# Binder substitutions against a Mesorhizobium GGDEF domain protein

The target is a GGDEF domain-containing protein from an unclassified Mesorhizobium.

Target sequence: MNRRALNSLYGERVFGPFMSVAMFDLDHFKRTNDIYGHPVGDRVLCRFAAVIKKYDRVGVDAFRLGGEEFALVMSRMTEDKAYDLASRIGVAFGTEVVPTPRGPLRSSVSGGIGFGKEDGSSLDEVLAEADRALYAAKNAGRNRVLVLDGKADGPALRSA

Starting binder sequence: MKEVELEDSNGRVYPAQMFRLKSGPYWVLYKRGDQYILAELRPDGTTELQIKLTKEEFEEIKAEFAAEEAAQQ

The two are predicted to dock like this:
Amino acid sequence: MNRRALNSLYGERVFGPFMSVAMFDLDHFKRTNDIYGHPVGDRVLCRFAAVIKKYDRVGVDAFRLGGEEFALVMSRMTEDKAYDLASRIGVAFGTEVVPTPRGPLRSSVSGGIGFGKEDGSSLDEVLAEADRALYAAKNAGRNRVLVLDGKADGPALRSA
Amino acid sequence: MKEVELEDSNGRVYPAQMFRLKSGPYWVLYKRGDQYILAELRPDGTTELQIKLTKEEFEEIKAEFAAEEAAQQ
């Protein structure tokens, strides 16, 4: 399913505390295309889609949002279970090896999860939270799924 | 990694380790009670984008940044 399908199915939904979205971005995908060519890049995308497909079940819907971006909507699932599921997808993909004419290629994926709130969240709000966590995953070394802490205020650097 | 101190609005002080990949923002790793936190350090000294980590993630990230700093020397 694509971005249009995501908006059609969930654009008007209210996300409560048991609904969440994981956003995934394939690590170094541009470099993969640059080094191995687009046909290999397409095979890497297909391998990630196949990994996600193994978790395609009632209450779990997968979407491709862009060239290297995927979303997973998880319903009727606690925060801990959603994190575990998204993390297992990342680990499973990290063990995949794509044979290429230039040798075996191992890839990884980074992810971030946004959670619906007790008083309700829009799809756009949950996606924004997931995207912020994904940004942190990339800056923390990639190949991981992260979640926001949920606290409103953080500490500040102490002045000398 | 450089050691710094963070302070919250209640005056509680958190020892933290500060680091940066090459050209990105600074990040801090710190503990809040039994929680492990990664946060983005803004230029004005505030932290944003608080990330909840497992203990395993915290140690992995700390080790990876230490290795990256050593590789840049």
């Amino acid at each position: 399913m694509n971005r249009r399908a995501l908006n059609s199915l969930y654009g008007e939904r209210v996300f409560g505390p048991f609904m969440s979205v994981a956003m995934f971005d394939l690590d170094h995908f541009k470099r993969t295309n640059d080094i191995y060519g687009h046909p290999v890049g397409d095979r890497v995308l297909c391998r990630f889609a196949a990994v996600i497909k193994k978790y395609d079940r009632v209450g779990v819907d997968a979407f491709r949002l862009g060239g290297e971006e995927f979303a997973l909507v998880m319903s009727r699932m606690t925060e801990d279970k959603a994190y575990d599921l998204a993390s297992r997808i990342g680990v499973a993909f990290g063990t995949e090896v794509v044979p290429t004419p230039r040798g075996p290629l191992r890839s990884s994926v980074s992810g971030g999860i946004g959670f619906g709130k007790e008083d309700g969240s829009s799809l756009d709000e949950v996606l924004a939270e997931a995207d912020r966590a994904l940004y942190a995953a990339k800056n923390a070394g990639r190949n991981r799924v992260l979640v926001l802490d949920g606290k409103a205020d953080g500490p500040a650097l102490r002045s000398a | 990694m450089k050691e710094v101190e963070l302070e919250d609005s209640n005056g509680r002080v958190y020892p933290a380790q500060m680091f940066r990949l090459k050209s990105g923002p600074y990040w801090v790793l710190y503990k809040r009670g039994d929680q492990y936190i990664l946060a983005e350090l803004r230029p004005d000294g505030t932290t944003e984008l608080q990330i909840k980590l497992t203990k395993e993630e915290f140690e992995e990230i700390k080790a990876e940044f230490a290795a990256e700093e050593a590789a840049q020397q």

All structures and effects described here are model predictions, untested by experiment.

## Variant 1

What happens when the starting binder, the first incumbent, takes methionine in place of Trp27 and asparagine in place of Leu53?

Result: Predicted affinity is lower. Trp27, on the binder's third strand, covers the target's helical residues Tyr135, Ala136 and Asn139, while methionine reaches only Asn139. Loop position 53 grazes target Leu146 either way. Losing the broad ring is the likelier cause, though neither substitution is isolated.

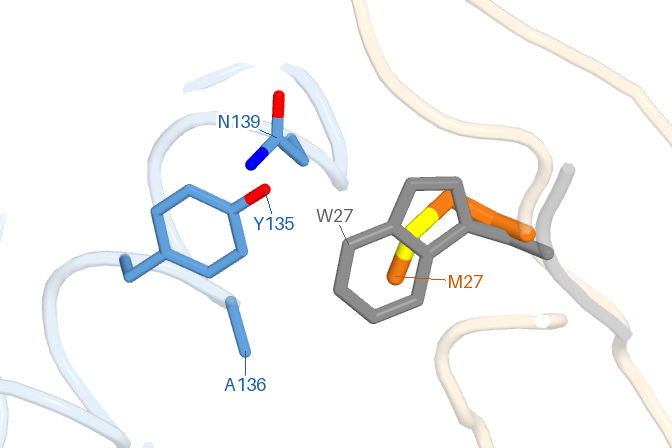
Methionine (orange) in place of Trp27 (gray), with target Tyr135, Ala136 and Asn139 (blue). Throughout, dashed lines are the polar contacts of just the one model drawn; the text goes by what most predictions agree on, which may be fewer bonds.

## Variant 2

How does the binder fare with leucine in place of Trp27 and tryptophan in place of Arg32?

Result: The pair is predicted to diminish binding. Leucine merely brushes target Asn139 and Ala140, giving up the packing on the helix. On the same strand, Trp32 still lies against target Lys151 but cannot form arginine's salt bridge to Asp149. Either loss could contribute.

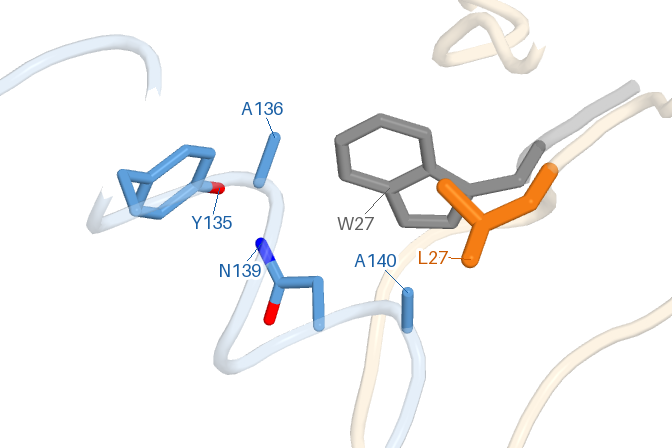
Leucine in place of Trp27, with target Tyr135, Ala136, Asn139 and Ala140.

## Variant 3

What follows from phenylalanine in place of Arg32 and threonine in place of Lys52?

Result: The modelled interaction gets much weaker. In the incumbent, Arg32 pairs with target Asp149, and loop residue Lys52 lies against Val147 and Asp149 while hydrogen-bonding to Val147, backbone to backbone. Removing both positive charges near an aspartate may be costly, but the variant has no reliable bound structure in which to check this.

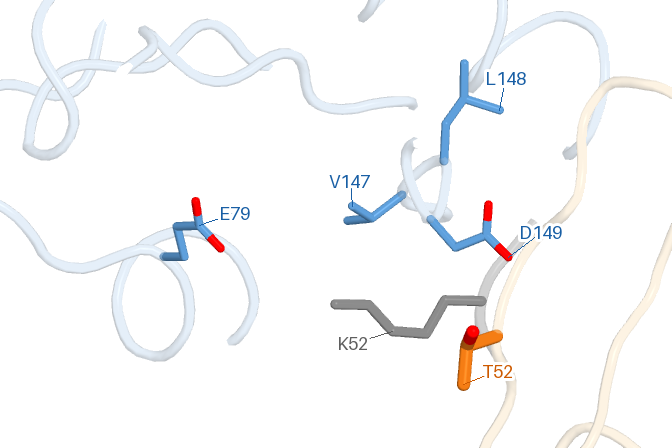
Threonine in place of Lys52, with target Glu79, Val147, Leu148 and Asp149.

## Variant 4

What does aspartate in place of Glu40 do?

Result: It is predicted to be neutral. Glu40, on the binder's fourth strand, hydrogen-bonds to target Tyr135. The shorter aspartate keeps the charge but makes no consistent contact, which suggests that this bond contributes little.

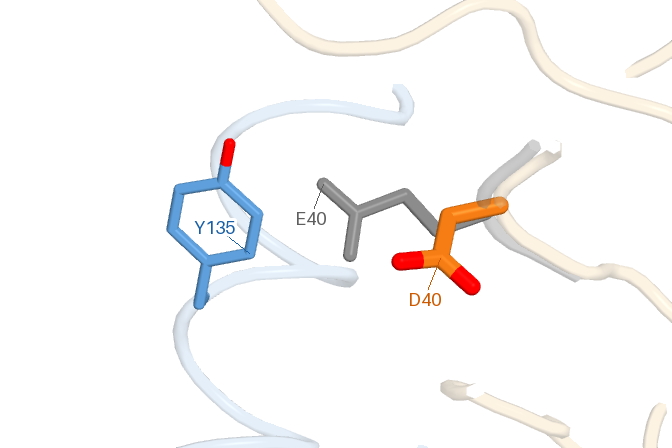
Aspartate in place of Glu40, with target Tyr135.

## Variant 5

And if aspartate in place of Glu40 comes with serine in place of Gly45?

Result: Predicted affinity is about the same as the incumbent's. Asp40 again loses the bond to target Tyr135. Ser45, on the fifth strand, preserves glycine's backbone hydrogen bond to target Leu157. Since aspartate alone is also neutral, a small side chain appears to be tolerated at 45.

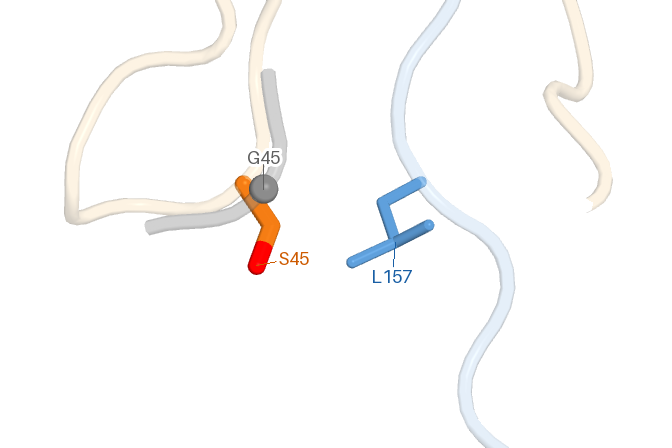
Serine in place of Gly45, with target Leu157.

## Variant 6

What is the effect of leucine in place of Ile37?

Result: It is expected to enhance affinity, and this variant becomes the incumbent. Both isomers rest against target Asp149 from the fourth strand. Elsewhere, binder Phe19 now packs against target Ala140 and binder Leu53 against Leu146, while binder Tyr14 and Gln50 lose packing on Pro155 and Asp149 respectively. Leucine's different branching may let the binder settle more favorably.

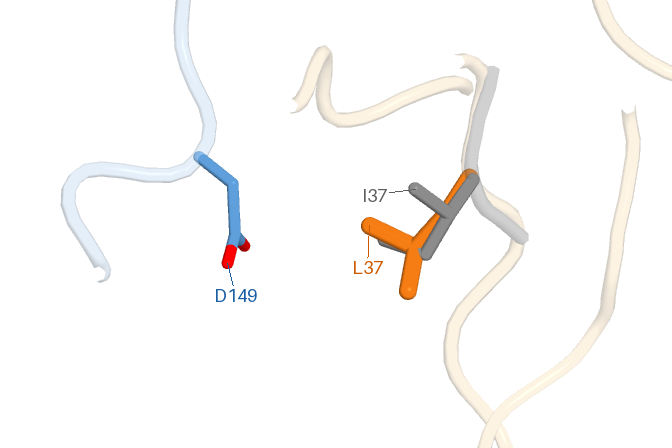
Leucine in place of Ile37, with target Asp149.

## Variant 7

What comes of threonine in place of Leu21 and phenylalanine in place of Ile51?

Result: The pair is predicted to be neutral, so the incumbent stays. Thr21, on the second strand, adds a hydrogen bond to its packing against target Asn139. In the binder's loop, the larger Phe51 keeps target Ala136, Val147 and Leu148, and trades Leu146 for Arg132 and Ala133. Neighboring binder residues Leu49 and Leu53 lose some packing, so gains and losses may cancel.

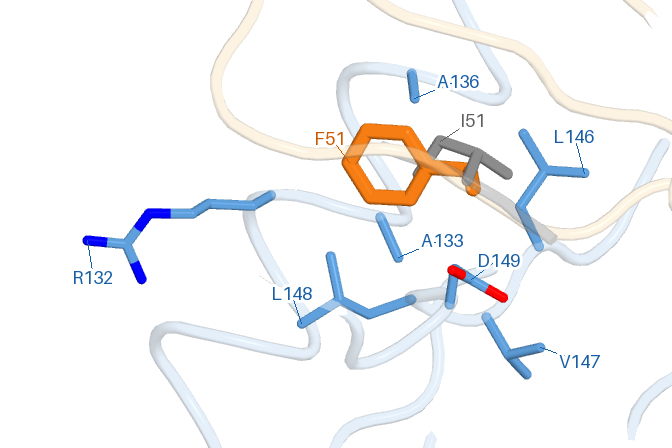
Phenylalanine in place of Ile51, with target Arg132, Ala133, Ala136, Leu146, Val147, Leu148 and Asp149.

## Variant 8

How do asparagine in place of Leu49 and glutamine in place of Glu57 affect the complex?

Result: The modelled interaction is essentially unchanged. Loop residue Leu49 touches target Arg132, Tyr135 and Leu148, whereas polar asparagine retains only Arg132. On the binder's helix, Gln57 keeps the hydrogen bond to target Tyr83 and adds another to the Val145 backbone, plausibly because an amide can donate where a carboxylate cannot. The two effects may offset each other.

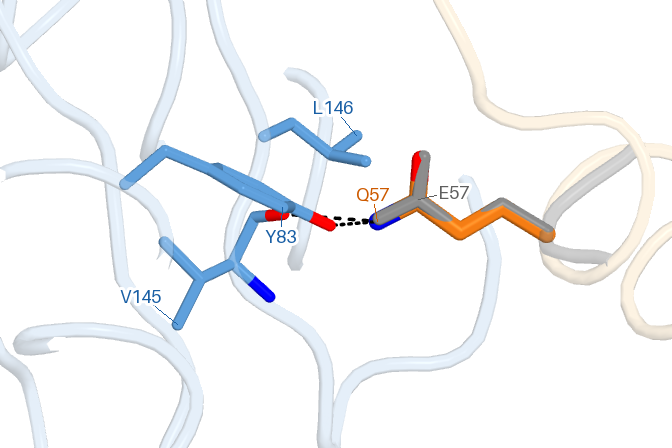
Glutamine in place of Glu57, with target Tyr83, Val145 and Leu146.

## Variant 9

What about phenylalanine in place of Leu49?

Result: It is predicted to be deleterious. The ring keeps contact with target Arg132 and Leu148 but loses Tyr135, as does binder Glu40. Asparagine also gives up Tyr135 in a neutral variant, so that loss may not be the whole explanation. The rigid ring may simply be too bulky here.

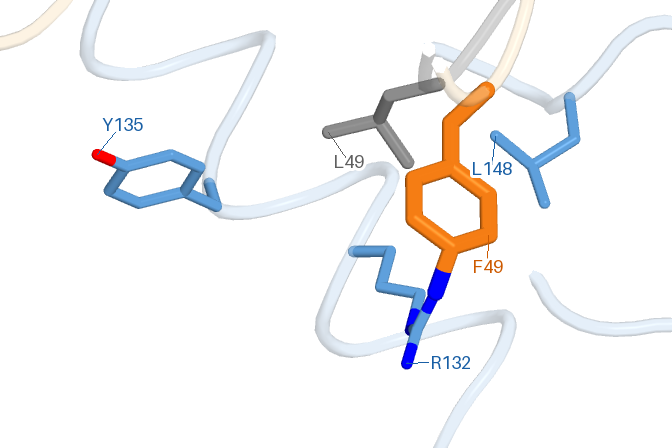
Phenylalanine in place of Leu49, with target Arg132, Tyr135 and Leu148.

## Variant 10

What happens with phenylalanine in place of Leu6, isoleucine in place of Phe19 and tyrosine in place of Arg32?

Result: Predicted affinity is far lower. In the incumbent, first-strand Leu6 sits against target Pro155, Ala156 and Leu157, second-strand Phe19 meets Ala140, and Arg32 lies near the similarly charged Lys151. The variant yields no dependable binding arrangement, leaving the cause unresolved, although every aromatic tried at 32 has been part of an unfavorable combination.

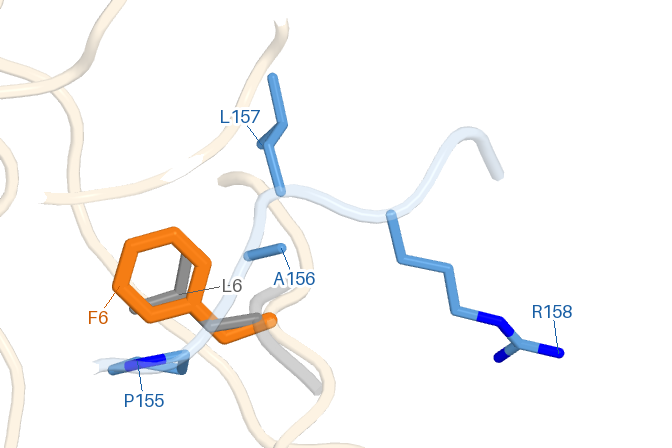
Phenylalanine in place of Leu6, with target Pro155, Ala156, Leu157 and Arg158.

## Variant 11

How does asparagine in place of Leu21 combine with glutamine in place of Glu57?

Result: The pair is predicted to boost binding, and both substitutions enter the incumbent. Asn21 stays against target Asn139 and adds a hydrogen bond to the Lys138 backbone. Gln57 again bonds to target Tyr83 and the Val145 backbone, this time with binder Leu49 intact. Both amides seem to satisfy backbone groups without sacrificing contacts, but neither is tried alone.

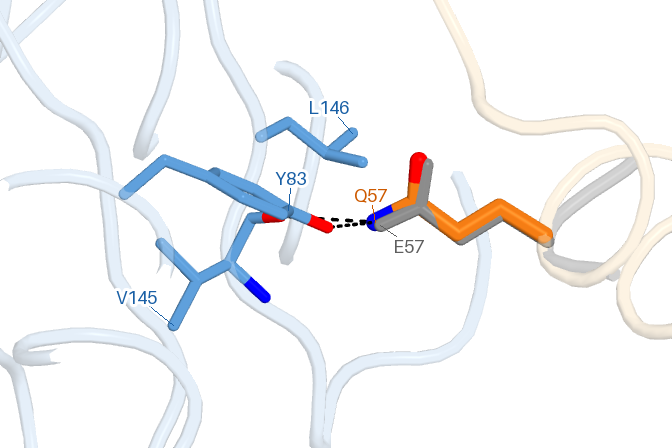
Glutamine in place of Glu57, with target Tyr83, Val145 and Leu146.

## Variant 12

What does glutamine in place of Trp27 change?

Result: The modelled interaction gets weaker. Glutamine retains target Asn139 but leaves Tyr135 and Ala136, and binder Phe19 and Asn21 also lose their hold on that helix. A new hydrogen bond from binder Glu40 to target Asn139 does not compensate. This lone substitution supports the inference that position 27 needs tryptophan's broad surface.

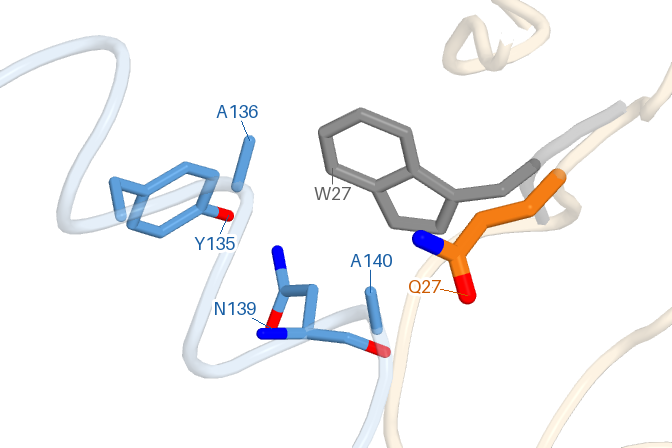
Glutamine in place of Trp27, with target Tyr135, Ala136, Asn139 and Ala140.

## Variant 13

What is the outcome of valine in place of Tyr30?

Result: It is expected to reduce affinity sharply. Tyr30, on the third strand, packs against target Pro155, and aromatic rings are good partners for proline. The short valine makes no lasting contact. Binder Phe19 and Asn21 also disengage from the target helix, suggesting that the tyrosine helps position the whole sheet.

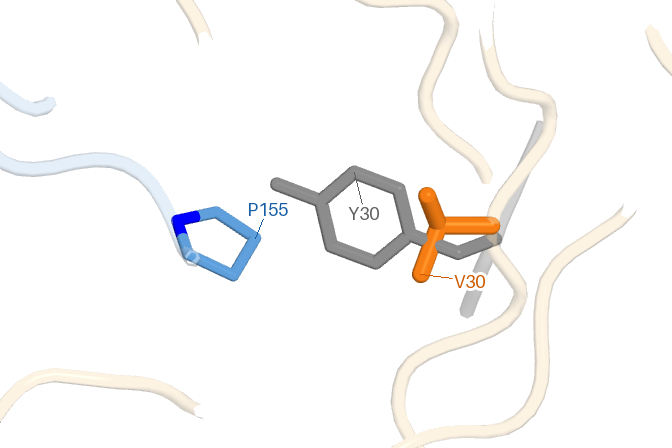
Valine in place of Tyr30, with target Pro155.

## Variant 14

What follows from methionine in place of Val4, alanine in place of Pro25 and arginine in place of Gln35?

Result: Predicted affinity is higher, and all three join the incumbent. Met4 packs against target Leu157 as valine does, and position 25 remains peripheral, near Asn139. On the fourth strand, Arg35 turns a glancing contact with target Asp149 into a salt bridge. Binder Arg32 gains a bond to the target's Asp153 backbone, and binder Asn21 shifts its hydrogen bonding from Lys138 to Asn139. The new charge pair is a plausible contributor, though its share is not isolated.

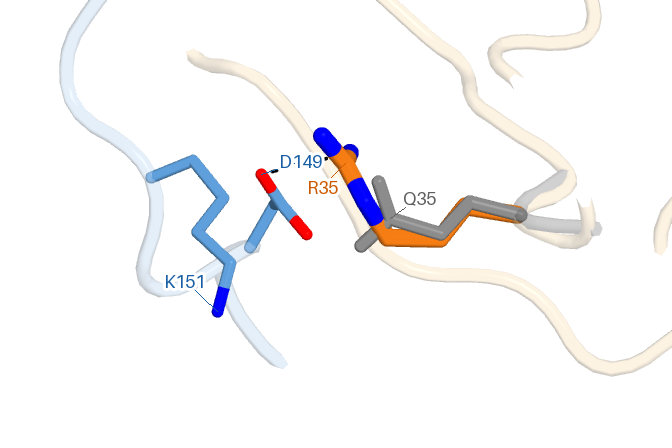
Arginine in place of Gln35, with target Asp149 and Lys151.

## Variant 15

How does leucine in place of Ile61 fare?

Result: It is predicted to be strongly deleterious. Both residues pack from the binder's helix against target Ala140 and Arg144, and the only contact lost is between binder Phe65 and target Gly141. That hardly explains so large a drop. The site may be sensitive to side-chain shape.

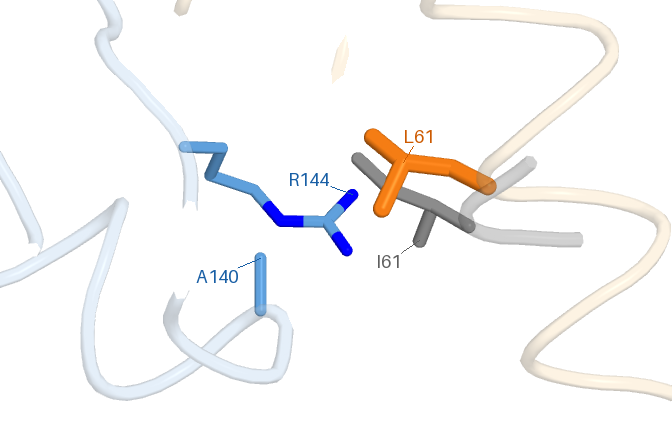
Leucine in place of Ile61, with target Ala140 and Arg144.

## Variant 16

What is the effect of threonine in place of Glu5, leucine in place of Asn21 and glutamate in place of Lys52?

Result: The combination is predicted to diminish binding. First-strand Thr5 keeps the backbone bond and packing with target Arg158 but loses the salt bridge. Leu21 exchanges hydrogen bonds to target Asn139 for packing alone. Glu52 loses the backbone bond to target Val147 and brings a negative charge near Asp149, while binder Ile51 loses some packing. Any of these could contribute.

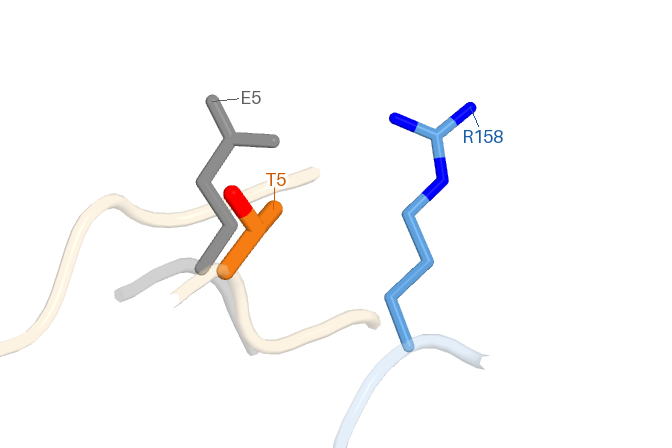
Threonine in place of Glu5, with target Arg158.

## Variant 17

What comes of methionine in place of Glu40, arginine in place of Lys52 and valine in place of Ile61?

Result: The modelled interaction gets weaker, and the incumbent stays. Met40 touches target Tyr135 without the hydrogen bond, which seemed dispensable earlier. Arg52 keeps the backbone bond to target Val147 and contact with Asp149, but no longer packs against Val147. The smaller Val61 still meets target Ala140 and Arg144. Looser packing may be responsible, but no single substitution can be blamed.

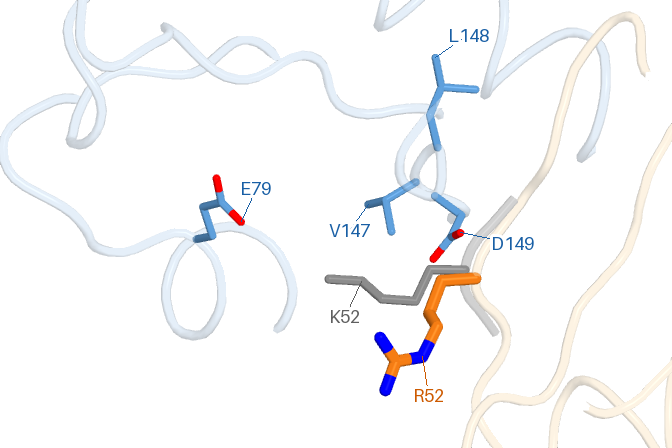
Arginine in place of Lys52, with target Glu79, Val147, Leu148 and Asp149.

## What the predictions favor

The best design is variant 14, with a confidently modelled interface and far higher predicted affinity than the start. It carries Met4, Asn21, Ala25, Arg35, Leu37 and Gln57.

Final binder sequence: MKEMELEDSNGRVYPAQMFRNKSGAYWVLYKRGDRYLLAELRPDGTTELQIKLTKEQFEEIKAEFAAEEAAQQ

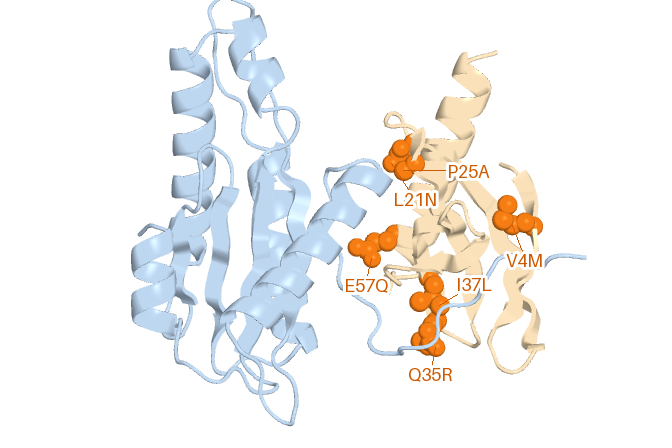
The final complex, with the target pale blue, the binder pale orange and side chains that differ from the start as orange spheres.

The predictions favor aromatic rings at binder positions 27 and 30: tryptophan across target Tyr135, Ala136 and Asn139, and tyrosine against Pro155. They also favor particular aliphatic shapes, with leucine at 37 and 49 and isoleucine at 61. Binder position 51 fills the nonpolar patch around target Ala136, Val147 and Leu148 with isoleucine or, apparently, phenylalanine.

Backbone hydrogen bonds from binder positions 5, 7, 45, 47, 50 and 52 hold the target's loop between Val147 and Arg158. Around them, the best design matches charges: binder Arg35 and Lys52 meet target Asp149, Arg32 meets Asp153, Glu5 and Glu7 meet Arg158, and Glu64 meets Arg144. Amides at binder positions 21 and 57, favored as a pair, hydrogen-bond to target Asn139 and to Tyr83 and Val145 respectively. Binder positions 40 and 45 tolerate aspartate and serine.

The clearest changes to avoid are smaller side chains at binder positions 27 or 30, phenylalanine at 49 and leucine at 61. Aromatics at 32 and replacements for Lys52 also look unfavorable, though that evidence comes only from combined substitutions.